Student: The target is methylated-DNA--protein-cysteine methyltransferase: MKNIIPGYFYIFDTPFGLLKIEELNNEIIKIELNKPTSNRTFKLTKLLEESFKEIDEFLKGKRKKFTFKINPIGTEFQKSVWKALLNIPYGEVKTYKDIAIAIGNPKACRAVGLANNKNPIPIVIPCHRVIGSNGKLTGYAYGLSIKSHLLNLEKGAK

The starting nanobody, numbered sequentially, is: EVQVVESGGGLVQPGGSLRLSCAASGFTFDVVVVSIAWYRQAPGNQHERVAIIYGPSFTVYPDSVKGRFTISRDNAKNTGYLQMNSLKSEDTAVYYCARIVIDEENGERYEYWGQGTQVTVSS

Co-folded model of the target and the binder:
Amino acid sequence: MKNIIPGYFYIFDTPFGLLKIEELNNEIIKIELNKPTSNRTFKLTKLLEESFKEIDEFLKGKRKKFTFKINPIGTEFQKSVWKALLNIPYGEVKTYKDIAIAIGNPKACRAVGLANNKNPIPIVIPCHRVIGSNGKLTGYAYGLSIKSHLLNLEKGAK
Amino acid sequence: EVQVVESGGGLVQPGGSLRLSCAASGFTFDVVVVSIAWYRQAPGNQHERVAIIYGPSFTVYPDSVKGRFTISRDNAKNTGYLQMNSLKSEDTAVYYCARIVIDEENGERYEYWGQGTQVTVSS
């Protein structure tokens, strides 16, 4: 027997593949590429529809900010990193060291990198805006081509 | 033996209308339809998605057809539709219907395509 847990999910088509969006308690909690299954209820809610509409506009270069509520679930350290990512302005980049300093733990670069890779709500929490100290693209859960695309999209909007 | 069959294509004058249909059958599992989409391809061009419907009513269109094309579905008939109005010569293409479905029991995703139907807008 499959165990159904609270919350909803739906699946949307993007140039990068199928995007799964999950919600719980009227907040977006997870976005994943090419992982179409979930133990939550498959249902196109108004929140899922509206969140994808904004993500679609963002991917087309027509939106810089999101208006829906998010609730990224993780440890207190992970949440501090993800909160710092949200402060990176559209079109700008930071290094892992910059983020470590921003959260008050300048020695934690490797742990910041791990937390960045564990971001449950990519695109919306802008983990793609964090790069290596040498200026090179490193470490992105969905591949460097997607990260490069998102960065170029944001540069084009300036 | 899943089948997706398009129909309703043909020759029409500029400014005319056509309604395409996309019927699906032959599933051996309980199906949840994630999306129904229409694509077109003219000779020498890449595929262009001209409409997609998610769930019962969430539709998305590119600017090239917005306001002229309307996608809809009839769940009772397991059929999707593309209403094409104010047709232009640049709408001439083979139109394909695609479906993304999920097996309700195990959550497995499947994608099915039809064979295509020709639409020709001739001045």

Tutor: All structures and binding effects here are computed, so treat them as plausible estimates rather than measurements.

Student: The first trial is Ile52→Arg/Val60→Leu, in the binder's CDR2. Ile52 grazes target Asp13, and Val60 grazes target Asp56 and Lys60. Is the prediction a gain, a loss or neutral?

Tutor: A gain, so this becomes the reference. Arg52 lightly touches target Asp13 and Phe52, and Leu60 target Phe52 and Asp56. Binder Tyr54 gains a hydrogen bond to Asp13. A positive charge may suit this acidic spot, though either change could be responsible.

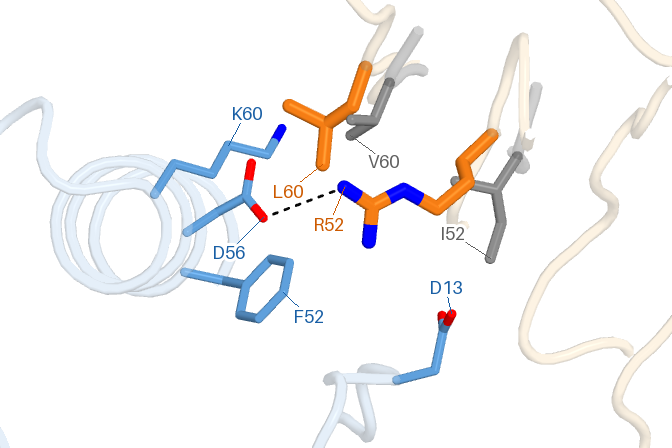
Ile52→Arg/Val60→Leu, with old side chains gray, new ones orange, and target Asp13, Phe52, Asp56 and Lys60 blue. Throughout, dashed lines are the polar contacts of just the one model drawn; the description keeps to bonds found in a majority of the models.

Student: Tyr54 in CDR2 rests against target Tyr10, Phe12 and Phe52 and hydrogen-bonds to Asp13, which Ile100 in CDR3 also contacts. Is Tyr54→Asn/Ile100→Val expected to improve affinity?

Tutor: No, predicted affinity falls sharply, and no reliable binding pose emerges. Asparagine probably cannot replace the ring's aromatic packing, although shortening binder position 100 may contribute.

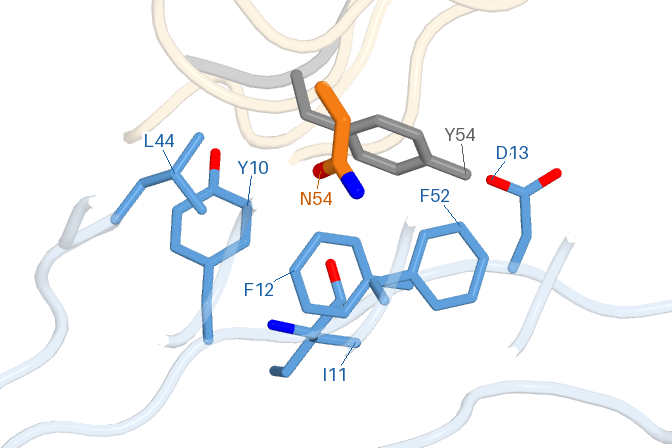
Tyr54→Asn overlaid on the reference pose, near target Tyr10, Phe12, Asp13 and Phe52.

Student: In CDR3, Asn106 has no steady contact and Gly107 just reaches target Thr37. Weaker or stronger with Asn106→Tyr/Gly107→Gln?

Tutor: Much weaker, by prediction, with no dependable placement. Those sparse contacts don't explain it; perhaps the loop changes shape.

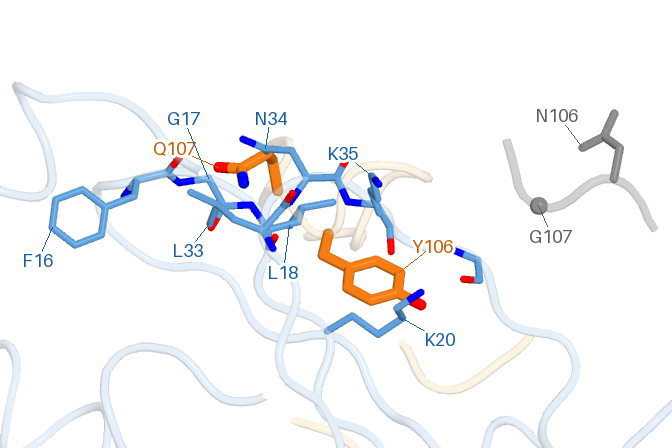
Asn106→Tyr/Gly107→Gln overlaid on the reference pose, near target Leu18, Lys35 and Thr37.

Student: Tyr54→Val/Ile100→Asn replaces the same ring on the target's aromatic patch and the same neighbour of target Asp13. Is it predicted to bind more strongly?

Tutor: No, it appears far weaker, and its pose is uncertain. Valine is hydrophobic but lacks tyrosine's reach and hydroxyl, which may matter alongside the change at 100.

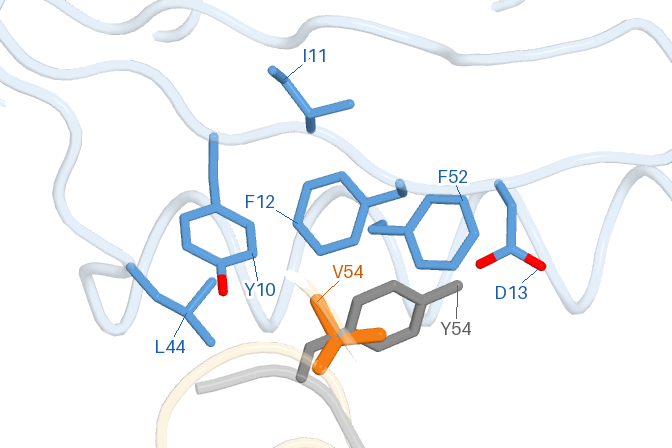
Tyr54→Val overlaid on the reference pose, near target Tyr10, Phe12, Asp13 and Phe52.

Student: Ser35 in CDR1 brushes target Asp13, as Gly107 does target Thr37. Say whether Ser35→Arg/Gly107→Tyr raises predicted binding.

Tutor: It does, and both changes enter the reference. Arg35 lies against target Asp13 and forms a salt bridge, while Tyr107 hydrogen-bonds to target Lys2 and contacts Thr37. Binder Tyr54 loses its bond to the Asp13 backbone, but the new interactions plausibly outweigh that.

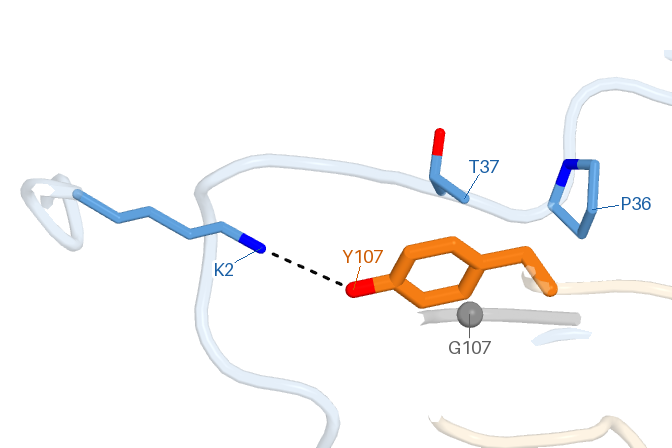
Gly107→Tyr beside target Lys2, Pro36 and Thr37.

Student: Val32 in CDR1 leans on target Phe42, and Tyr107 has those Lys2 and Thr37 contacts. True or false: Val32→Thr/Tyr107→Gly would favor modelled binding over the reference.

Tutor: True, making this the new reference. Thr32 forms a backbone hydrogen bond to target Tyr10, and Gly107 skims target Leu18, Pro36 and Thr37. Binder Val33 takes over Phe42, while binder Val34 lets go of target Tyr10 and Ile11. Arg35 trades its packing against Asp13 for hydrogen bonds to Tyr10 and the Ile11 backbone. This resettling of CDR1 may explain the gain, though neither change is isolated.

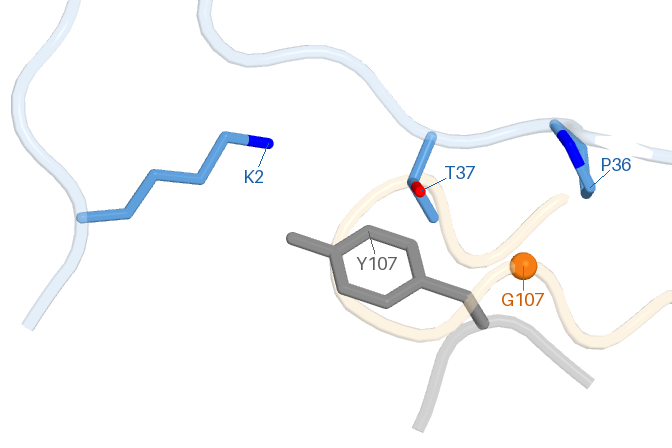
Tyr107→Gly beside target Lys2, Pro36 and Thr37.

Student: Gly55 in CDR2 grazes target Tyr10 and Leu44, and Gly107 has the light contacts just described. Is Gly55→Ala/Gly107→Leu a gain, a loss or neutral?

Tutor: A large predicted loss, without a trustworthy pose. Binder position 55 may need glycine's small size or backbone freedom, but Leu107 could also be responsible.

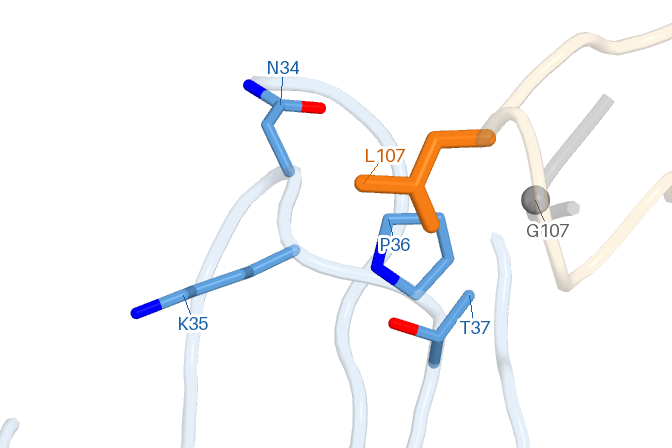
Gly107→Leu overlaid on the reference pose, near target Asn34, Lys35, Pro36 and Thr37.

Student: Binder Arg52 now bonds to the target's Asp13 backbone and forms a salt bridge with Asp56, though close to the positive Lys60. Binder Leu60 sits against target Phe52. Does Arg52→Asp/Leu60→Tyr improve affinity?

Tutor: No, computed affinity drops greatly, and the binder shifts. Both new residues meet target Pro15, with Tyr60 also reaching Phe16, while CDR1 loses contacts with target Tyr10 and Phe42. Repulsion between the new aspartate and target Asp13 and Asp56 is a likely contributor.

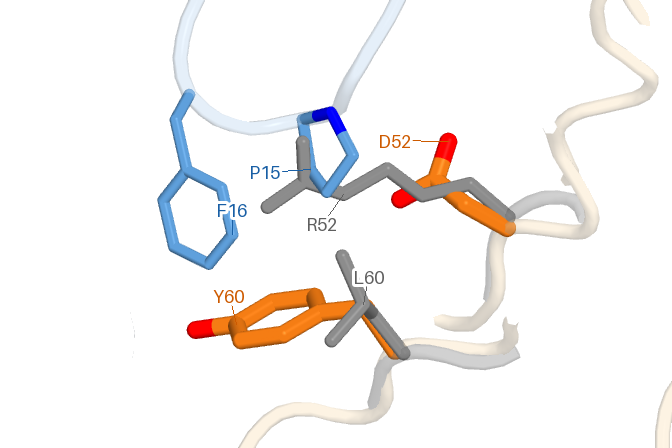
Arg52→Asp/Leu60→Tyr near target Pro15 and Phe16, with the old binder overlaid on the new pose.

Student: Tyr54 contacts target Tyr10, Phe12 and Asp13. Phe58, also in CDR2, nestles among target Phe12, Leu44, Glu49, Phe52 and Lys53. Weaker or stronger with Tyr54→Trp/Phe58→Ile?

Tutor: Far weaker in the prediction, and the binder cannot be placed reliably. Tryptophan may fit tyrosine's space poorly, and isoleucine may cover less of the hydrophobic patch than a ring does.

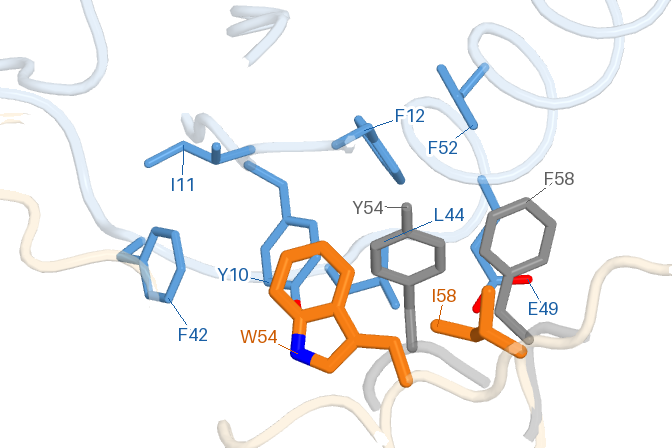
Tyr54→Trp/Phe58→Ile overlaid on the reference pose, near target Tyr10, Phe12, Leu44 and Phe52.

Student: In CDR1, Val31 has no steady partner, while Arg35 bonds to target Tyr10, Ile11 and Asp13. Is Val31→Arg/Arg35→Ser predicted to bind more strongly?

Tutor: No, it appears to bind much more weakly. Arg31 finds no partner either, and Ser35 only brushes Asp13. Binder Thr32 and Val33 lose their contacts, and gains elsewhere, including a salt bridge from framework Arg49 to Asp13, don't compensate. Losing Arg35's network is the likelier cause.

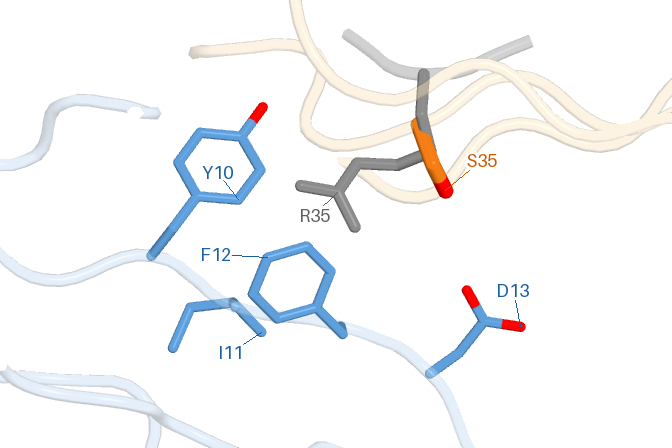
Arg35→Ser beside target Tyr10, Ile11, Phe12 and Asp13.

Student: Gly55 lies by target Tyr10 and Leu44, and Glu104 in CDR3 rests on target Phe42. Say whether Gly55→Arg/Glu104→Arg raises binding.

Tutor: It doesn't; expected binding falls steeply, with no convincing pose. Crowding at 55 would fit both this and the alanine result, but the charge reversal at 104 is another candidate.

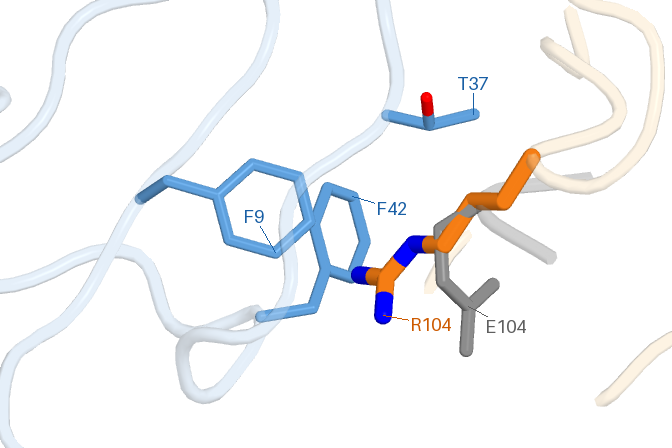
Glu104→Arg overlaid on the reference pose, near target Phe9, Thr37 and Phe42.

Student: Ile102 in CDR3 touches target Leu18, and Tyr54 spans target Tyr10, Phe12 and Asp13. True or false: Tyr54→Glu/Ile102→Tyr would favor binding.

Tutor: False; it is predicted to disfavor binding heavily, leaving the pose unresolved. Glutamate removes the ring and would bring negative charge near Asp13. The bulkier Tyr102 might also fit badly.

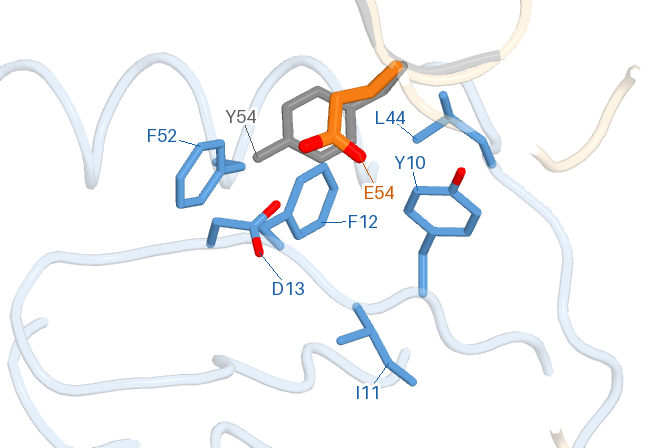
Tyr54→Glu overlaid on the reference pose, near target Tyr10, Phe12 and Asp13.

Student: Tyr54→Trp/Gly107→Tyr alters that same tyrosine and the glycine skimming target Leu18, Pro36 and Thr37. Gain, loss or neutral?

Tutor: A large computed loss, with no credible pose. Tyr107 appears in an earlier reference, so suspicion falls on Trp54, which is larger than tyrosine and lacks its hydroxyl.

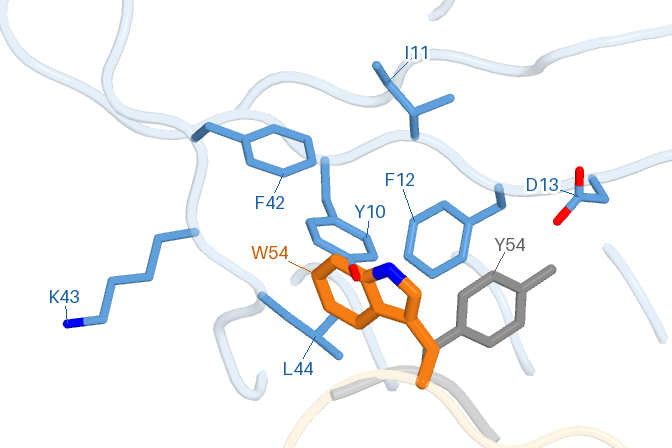
Tyr54→Trp overlaid on the reference pose, near target Tyr10, Phe12, Asp13 and Leu44.

Student: Binder Arg52 engages target Asp13 and Asp56, and Asn106 now grazes target Thr37. Weaker or stronger with Arg52→Tyr/Asn106→Gln?

Tutor: Predicted to be much weaker, with uncertain placement. Tyrosine cannot form the salt bridge. The starting isoleucine holds a pose without one, however, so the ring's bulk or Gln106 may matter too.

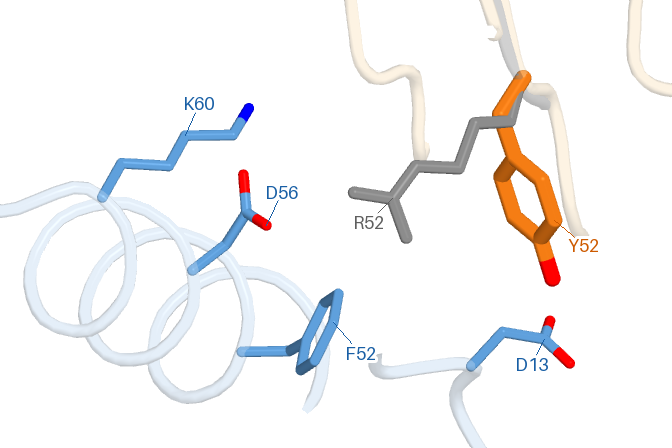
Arg52→Tyr overlaid on the reference pose, near target Asp13, Phe52, Asp56 and Lys60.

Student: Arg35 links target Tyr10, Ile11 and Asp13, and binder Leu60 contacts target Phe52. Is Arg35→Lys/Leu60→Gln predicted to bind more strongly?

Tutor: No, it appears far weaker. Lys35 keeps the Asp13 salt bridge but not the hydrogen bonds, Gln60 merely brushes target Asp56, and binder Arg52 loses its bonds to Asp13 and Asp56. Charge alone may be insufficient at 35, though the lost leucine packing could matter as much.

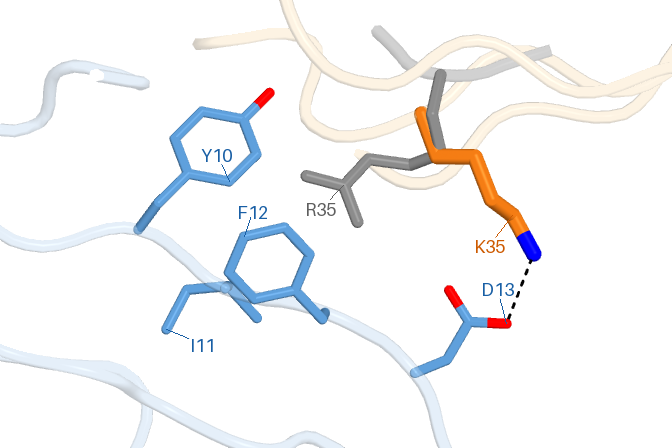
Arg35→Lys beside target Tyr10, Ile11, Phe12 and Asp13.

Student: Which design ranks best overall?

Tutor: The one carrying Val32→Thr/Ser35→Arg/Ile52→Arg/Val60→Leu, which has a confidently modelled interface and far better predicted binding than the start: EVQVVESGGGLVQPGGSLRLSCAASGFTFDVTVVRIAWYRQAPGNQHERVARIYGPSFTLYPDSVKGRFTISRDNAKNTGYLQMNSLKSEDTAVYYCARIVIDEENGERYEYWGQGTQVTVSS

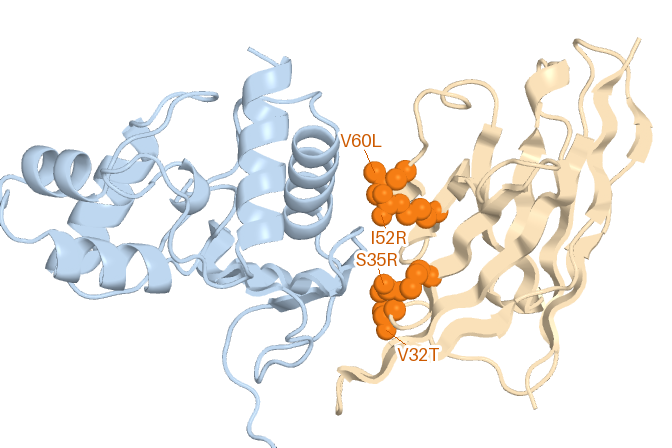
The final complex, with the target pale blue, the binder pale orange and side chains differing from the start as orange spheres.

Student: What does this target want from a binder?

Tutor: The predictions favor arginines facing its acidic residues: binder Arg35 bonding along the target strand from Tyr10 to Asp13, Arg52 pairing with target Asp56, and Arg109 with Asp13. They favor aromatic Tyr54 and Phe58, with hydrophobic Leu60, over the target's Tyr10, Phe12 and Phe52 patch. Around these, binder Thr32 makes a backbone bond to target Tyr10, Val33 and Glu104 cover target Phe42, and Ile102 meets target Leu18.

Because the changes come in pairs, individual blame is an inference. Still, the predictions argue against replacing binder Tyr54, even with tryptophan, enlarging Gly55, giving up arginine at 35 or 52, or placing acidic side chains near target Asp13 and Asp56.